Student: The target is an RNA-binding protein from Candidatus Magasanikbacteria, possibly just one domain of it: MPLSFLGDTLKNRIAAQTPLKKQLQASRIVECAKELLLEMFGKEQERNIAALFLKNRTLTISCANSAVAQEVRLRQQEIVNGVNAKIGKNEVDRIRYLL

The starting nanobody, numbered sequentially, is: EVQLVESGGGLVQAGDSLRLSCTASGRTSSIDRTAWFRQAPGKEREFVSVIFWDDGITDYADSVRGRFSISADSAKNTVYLQMNSLKPEDTAVYYCAVGLKDEPPPTLFTSDYSHWGQGTQVTVSS

Computed backbone of the complex, before any changes:
């Protein structure tokens, strides 16, 4: 039996349990991101920057205007590293920001 | 490499609609997102709209939100910008741009995009 078949079997078992587990994990990651953003940008920016959701290892962040988005863009690696540090695992690869 | 071609520009009157197309060729499977930017005479190129290919999420500049709509046809590797209720202020050269899957996906600034079309002129007369 090829090694890829064993890997596929394991993936299938994980996938059968994954919808609920992914929802709980993604929700926790978003909460960690909200905490990190508050720490990095301060309470006064709380209405201007919000973590929305995680999908495909991309964290989506809403920004109130382009000036705010520029600040997020300049610090994007710091955000990724900070969220992963709060989680204790590498779960976020990149961010995306929306107006 | 990815090549982009815009089409659909023209001269229209205020209140008219126009649809722009951006067709990608080459290594199109590497595209993460496609955006429209525009540049009016004497102004800097500014963000108009973006669509992400994997989940269909869209975003718009405030000046066009509610009037413009971005969509994609993956079978044709084409992104459309439907522009309704056009105003003279919308007069510009419109450019499409793509960001790749292996790049960080910022969205709003020209430096966030590595591949650009040559542009198509939209002129809106009053």
């Amino acid at each position: 039996m090829p090694l890829s078949f064993l890997g596929d079997t394991l993936k299938n078992r994980i996938a059968a349990q994954t919808p609920l587990k992914k929802q709980l994990q993604a929700s926790r990651i978003v909460e960690c991101a909200k905490e990190l953003l508050l720490e990095m940008f301060g309470k006064e920016q709380e209405r201007n920057i919000a973590a929305l959701f995680l999908k495909n290892r991309t964290l989506t962040i809403s920004c109130a205007n382009s000036a705010v988005a520029q600040e997020v863009r300049l610090r994007q690696q710091e955000i990724v590293n900070g969220v992963n540090a709060k989680i204790g695992k590498n779960e976020v690869d990149r961010i995306r920001y929306l107006l | 490499e990815v090549q982009l071609v815009e089409s659909g520009g023209g001269l229209v009157q205020a209140g008219d609609s126009l649809r722009l197309s951006c067709t990608a060729s080459g290594r199109t499977s590497s595209i993460d997102r496609t955006a429209w930017f525009r540049q009016a005479p004497g102004k800097e190129r500014e963000f108009v709209s973006v669509i992400f290919w994997d989940d269909g999420i869209t975003d718009y500049a405030d000046s066009v939100r509610g009037r413009f709509s971005i969509s994609a046809d993956s079978a044709k590797n084409t992104v459309y910008l439907q522009m309704n209720s056009l105003k003279p202020e919308d007069t510009a050269v419109y450019y499409c741009a793509v960001g790749l899957k292996d790049e960080p996906p910022p969205t709003l600034f020209t430096s966030d995009y590595s591949h650009w079309g040559q542009g198509t002129q939209v002129t809106v007369s009053s």

Tutor: Every structure and change in binding here is a computed prediction, unconfirmed by measurement.

Student: How does P105->L/P106->I in the nanobody's CDR3 change affinity?

Tutor: It probably raises it. P105 rests against the target's R94 and I95; leucine lies against R94 and R96 and forms a backbone hydrogen bond with I95. I106 keeps proline's contact with target Y97 and adds R73. Unlike proline, both have a backbone NH, which may help the loop pair with a target strand. This becomes the parent.

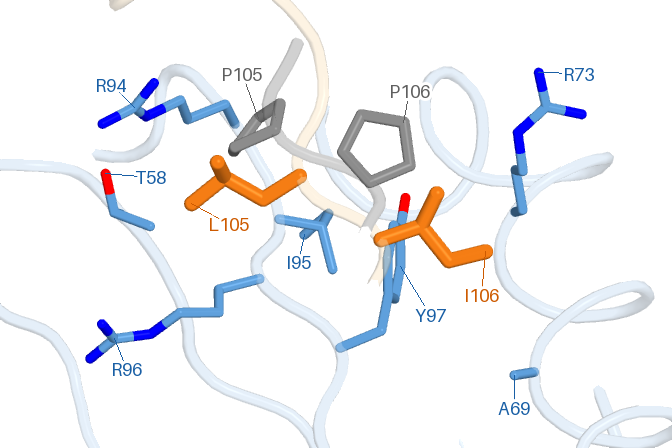
P105->L/P106->I near target R73, R94, I95 and Y97, with old side chains gray, new ones orange and target residues blue. Each close-up shows one of several predicted models, with close polar atoms joined by dashes; the discussion ignores those that don't recur across predictions.

Student: What does K101->V/L105->D do to binding?

Tutor: Decline, predicted to be large, with no reliable pose. In the parent, K101's backbone bonds to target R94, and L105 covers R94 and R96. Aspartate might seem suited to arginines, but it offers their hydrocarbon stems little. Either change could be responsible.

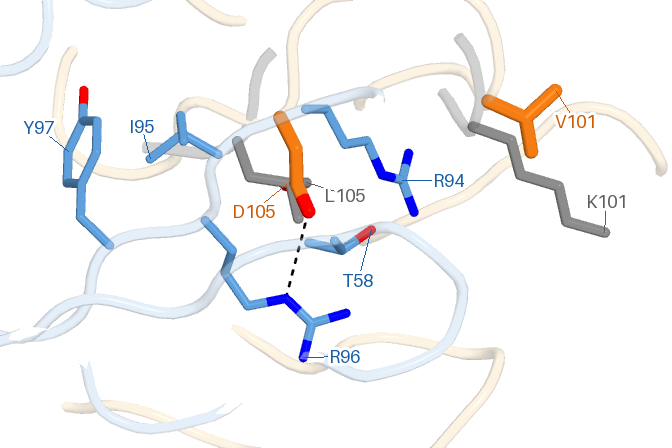
K101->V/L105->D beside target R94, I95 and R96.

Student: I only have budget for improvements. Does L108->Y qualify?

Tutor: It doesn't; predicted binding drops sharply, and the model cannot place the nanobody with confidence. L108, in CDR3, sits against the target's S66 and L99. Perhaps tyrosine's hydroxyl is hard to accommodate there.

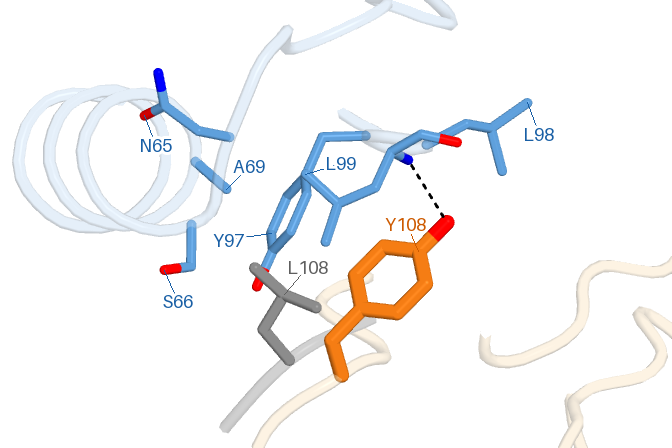
L108->Y near target S66, A69 and L99.

Student: What does F52->Q, in CDR2, do to affinity?

Tutor: It probably lowers it greatly, leaving no dependable pose. F52 lies against target R96 and L98. A flat ring suits an arginine and a leucine, and flexible, polar glutamine presumably cannot replace that surface.

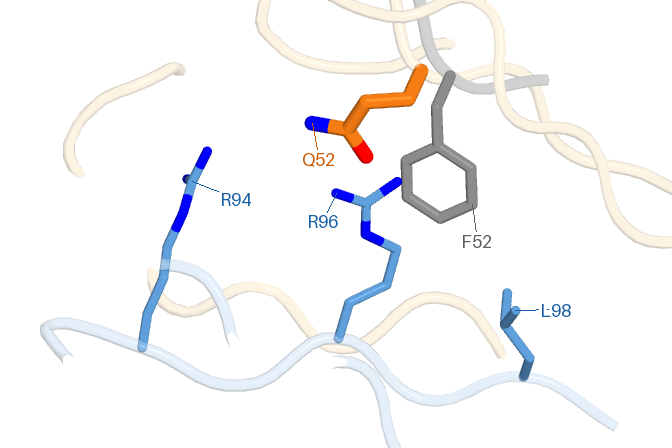
F52->Q beside target R96 and L98.

Student: And your short verdict on F52->E/F109->H?

Tutor: A steep predicted decline, again without a trustworthy pose. The nanobody gives up the ring against target R96 and L98, while F109, on the helix at target A69 and Q70, turns more polar. Losing F52 may be enough, given the previous step, so histidine's share is unknown.

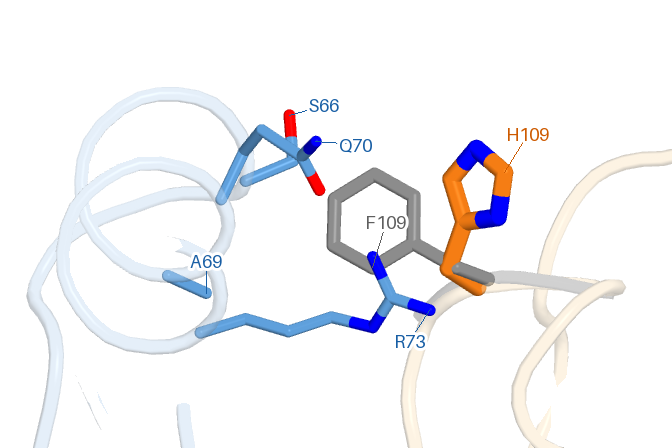
F109->H laid onto the parent's pose, near target A69 and Q70.

Student: Does L108->P qualify as an improvement?

Tutor: It doesn't; predicted binding is flat. Proline keeps leucine's contact with target L99 but loses S66, and the nanobody's K101 loses its backbone bond to target R94. A small nonpolar residue seems adequate here. The parent keeps leucine.

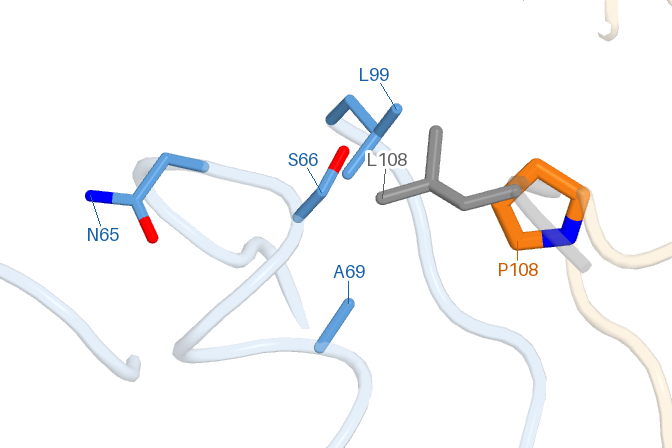
L108->P near target S66 and L99.

Student: How does D55->E/I57->G affect affinity?

Tutor: It probably lowers it a lot, and no convincing pose emerges. In CDR2, D55 forms a salt bridge with target R96, and I57 touches target F53 and L98. Glutamate keeps the charge but lengthens its reach, while glycine removes the hydrophobic side chain. Either could unseat the loop.

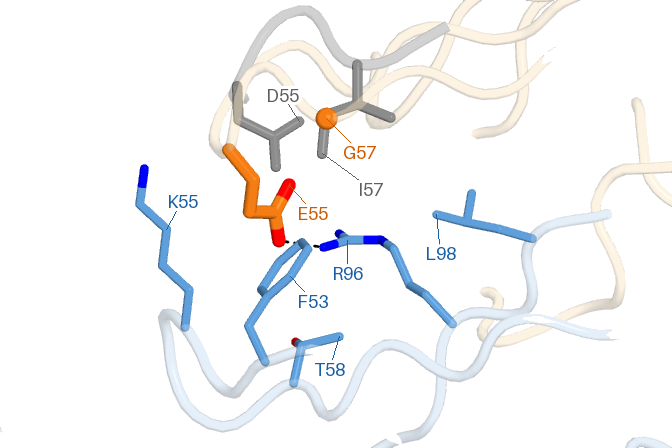
D55->E/I57->G near target F53, R96 and L98.

Student: What is the effect of I106->N/D112->E?

Tutor: None, as predicted. N106 retains isoleucine's contacts with target R73 and Y97 and adds a hydrogen bond to Y97. E112 keeps aspartate's salt bridge to R73 but loses its close packing. Neighboring CDR3 residues gain contact with target T58 and Y97, so gains and losses may cancel. The parent stands.

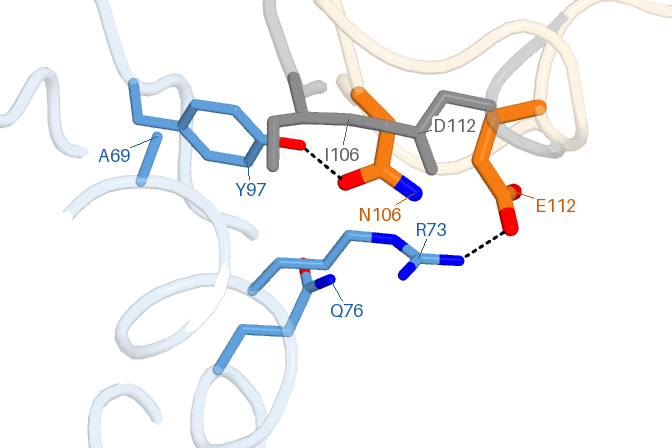
I106->N/D112->E beside target R73 and Y97.

Student: Would L108->H/D112->W earn a place in my budget?

Tutor: It wouldn't; computed binding falls steeply, with no credible pose. Histidine puts a polar ring where leucine meets target S66 and L99, and tryptophan removes the charge paired with target R73. Both are plausible causes.

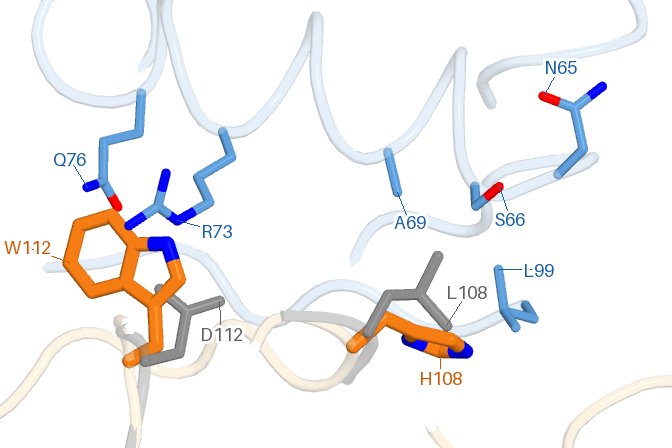
L108->H/D112->W laid onto the parent's pose, near target S66, R73 and L99.

Student: What happens to affinity with D59->M/F109->M?

Tutor: It probably goes down. In CDR2, M59 still touches target L98 and L99 but lacks aspartate's hydrogen bond to the L99 backbone. M109 leaves target A69 and Q70 for R73, and the nanobody's I57 loses target F53. New CDR3 contacts with target Q76 and Y97 apparently fail to compensate.

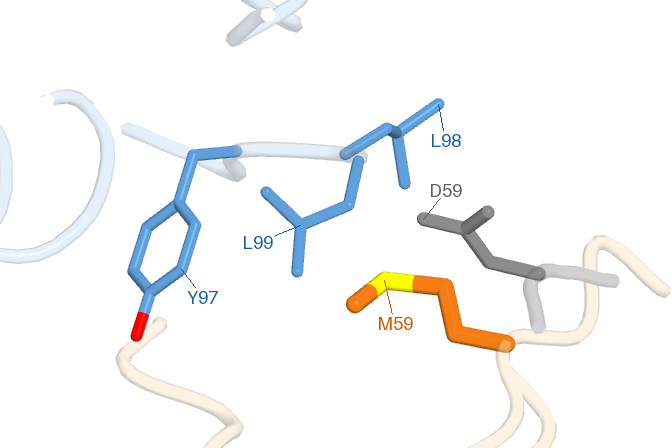
D59->M beside target L98 and L99.

Student: Briefly, what is the consequence of L105->P/I106->G?

Tutor: Essentially none is predicted. Proline lies along target R94, I95 and R96 without leucine's backbone bond, and glycine only grazes Y97, where isoleucine meets both Y97 and R73. The nanobody's K101 also loses its backbone bond. However, its L108, F109 and D112 all gain contact with target Y97, which may offset this. The parent stays.

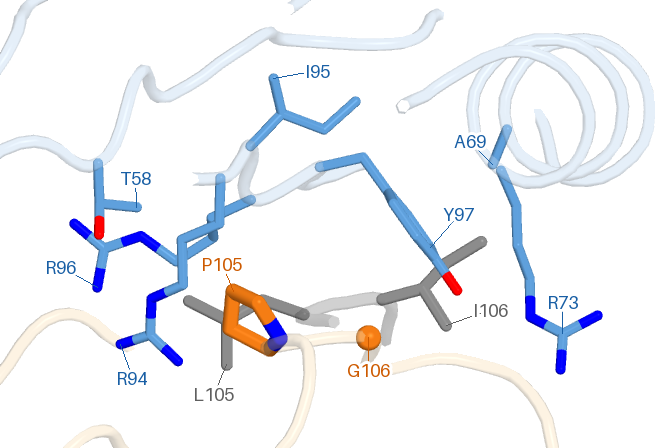
L105->P/I106->G near target R73, R94, I95 and Y97.

Student: Does P104->G/T107->S, in CDR3, make the cut?

Tutor: It doesn't; expected binding is about level. Glycine gives up most of proline's contact with target Q76. Serine bonds to the target's Y97 backbone, where threonine only brushes Y97 and L98, and the nanobody's K101 bond to target R94 disappears. It looks like an even trade, and neither change is kept.

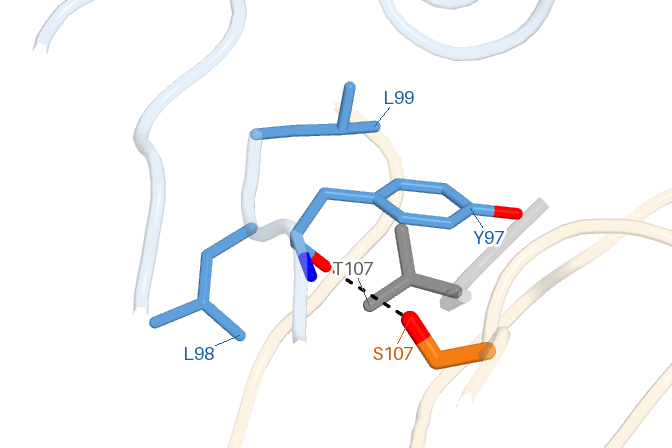
T107->S beside target Y97 and L98.

Student: How does L105->Y change affinity?

Tutor: It probably raises it greatly. Leucine lies on the target strand at R94 and R96, whereas tyrosine lies on the helix at R73 and Q76. The nanobody's I106 takes over R94 and R96, pairing backbones with target Y97, and its P104 gains a backbone bond to target Q76. The ring seems to suit those long helix side chains and reseat the loop, outweighing the loss of D32's salt bridge to target R94 and S111's hydrogen bond to target R73. This is the new parent.

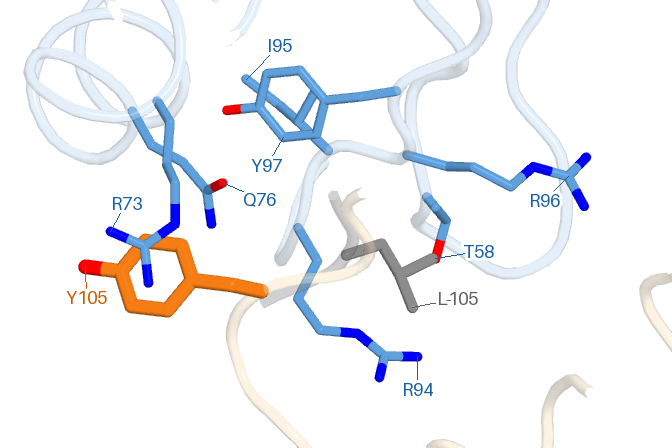
L105->Y among target R73, Q76, R94 and R96.

Student: A verdict on I106->M/L108->Q?

Tutor: Decline, and a large one in the prediction. Methionine still touches target R94 and R96, but the backbone pairing with Y97 goes. Glutamine trades leucine's contact with target L99 for contact and a hydrogen bond with Y97. Elsewhere, the nanobody's F52 loses target L98 and its Y105 loses R73. Its D32 regains the salt bridge to target R94, but its R33 brings a like charge close. The damage may reflect a shift of the whole interface.

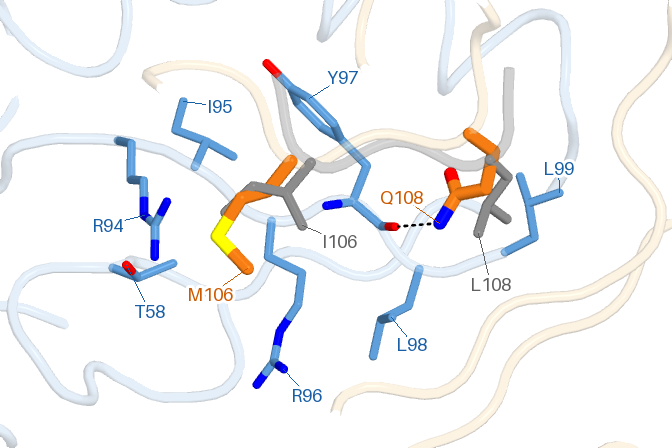
I106->M/L108->Q near target R94, R96, Y97 and L99.

Student: Is Y105->Q/I106->F worth paying for?

Tutor: No; predicted binding drops heavily. Q105 leaves target R73 and Q76 for R94. F106 moves onto those helix residues, plus I95 and Y97, abandoning isoleucine's strand pairing. Backbone bonds from the nanobody's E103 and P104 to target R94 and Q76 also vanish. A ring on the helix apparently isn't enough when the loop slips out of register.

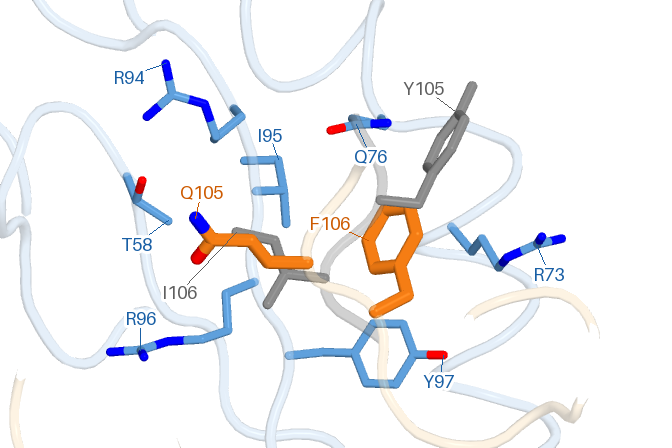
Y105->Q/I106->F near target R73, Q76, R94 and Y97.

Student: What does L108->F/S111->N do to affinity?

Tutor: It probably raises it. The parent's L108 touches only target L99, while phenylalanine spans S66, A69, Y97, L98 and L99. The nanobody's F109 also gains target S66. Neither residue at 111 holds a steady contact, so the ring filling space between helix and strand is the likelier cause, though it isn't tested alone. Tyrosine's earlier decline may reflect its hydroxyl or the different parent. Both changes carry forward.

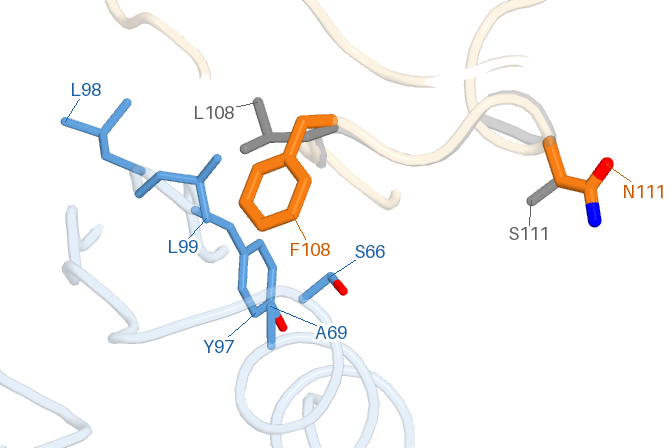
L108->F/S111->N with target S66, A69, Y97, L98 and L99.

Student: How does P104->Y alter binding?

Tutor: Negligibly, by prediction. Tyrosine keeps proline's backbone bond to target Q76, leans against Q76 and R94, and hydrogen-bonds to Q77. The nanobody's D54 also gains a salt bridge with target K55. The contacts don't explain why this brings no benefit. The parent keeps proline.

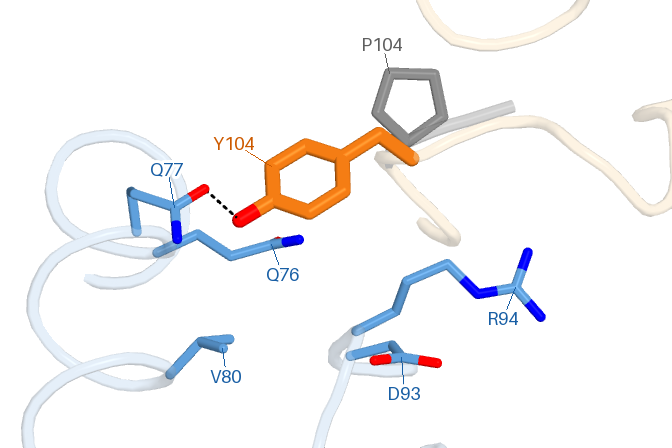
P104->Y near target Q76, Q77 and R94.

Student: Does D54->N/F109->W qualify for my budget?

Tutor: It doesn't; modelled binding goes far down. In CDR2, D54 hydrogen-bonds to target N56, which asparagine hardly reaches. Tryptophan keeps phenylalanine's contacts with target Q70 and R73 but loses S66 and A69, perhaps being too bulky to settle against them. The two effects can't be separated.

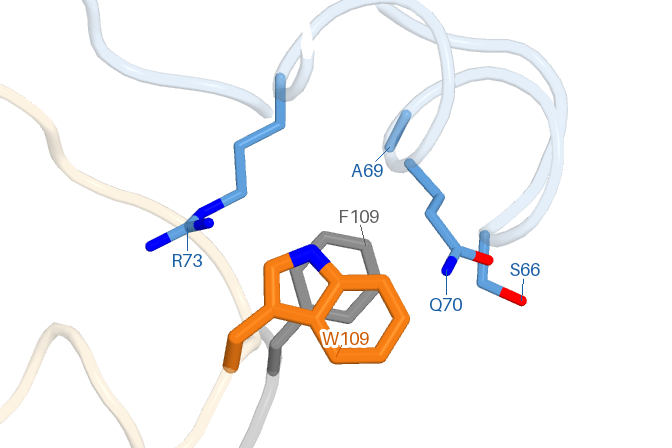
F109->W beside target S66, A69, Q70 and R73.

Student: How does D55->E/D59->F change affinity?

Tutor: It probably lowers it severely, and the pose becomes unreliable. D55's salt bridge to target R96 may depend on its short reach, and phenylalanine cannot reproduce D59's hydrogen bond to the target's L99 backbone. Every variant altering either aspartate fares worse, but always alongside another change.

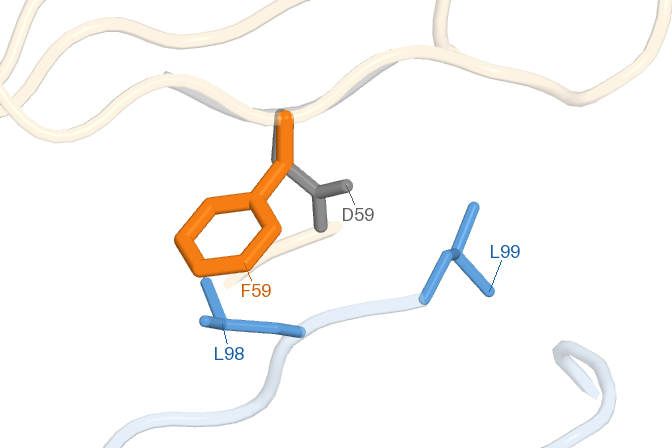
D59->F laid onto the parent's pose, beside target L98 and L99.

Student: Which design is best overall?

Tutor: The one carrying P105->Y/P106->I/L108->F/S111->N relative to the start. It has a confidently modelled interface and is predicted to bind far better: EVQLVESGGGLVQAGDSLRLSCTASGRTSSIDRTAWFRQAPGKEREFVSVIFWDDGITDYADSVRGRFSISADSAKNTVYLQMNSLKPEDTAVYYCAVGLKDEPYITFFTNDYSHWGQGTQVTVSS

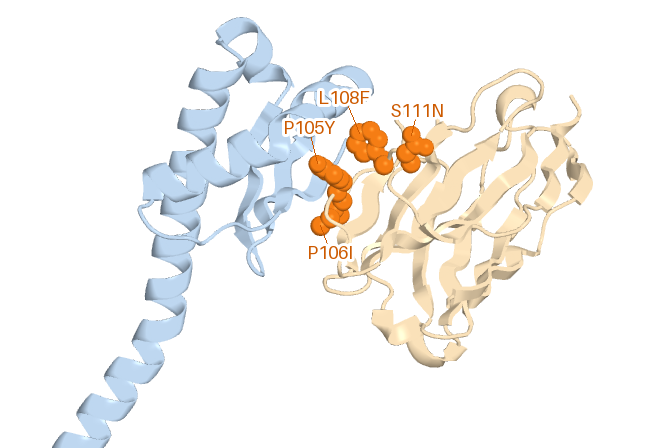
The final complex, with the target pale blue, the nanobody pale orange and side chains that differ from the start as orange spheres.

Student: So what does this target want from a binder?

Tutor: The predictions favor a CDR3 that grips both the helix from S66 to Q76 and the strand from R94 to L98. That means tyrosine at binder position 105 against target R73 and Q76, isoleucine at 106 with its backbone paired to target Y97, and phenylalanines at 108 and 109, covering the space from target S66 and A69 to L99 and R73. An acid at 112 complements target R73.

In CDR2, they favor keeping F52 against target R96 and L98, hydrophobic I57 against target F53, and aspartates at 54, 55 and 59 for target N56, R96 and the L99 backbone. Apart from F52, that evidence comes from paired changes.

They disfavor polar side chains at binder positions 52 and 108, and swapping out F109 fares poorly in every pair tried. Position 104 is tolerant, and extra contacts there bring no predicted gain. The most promising changes add nonpolar or aromatic surface while keeping the loop's backbone bonded to the target strand.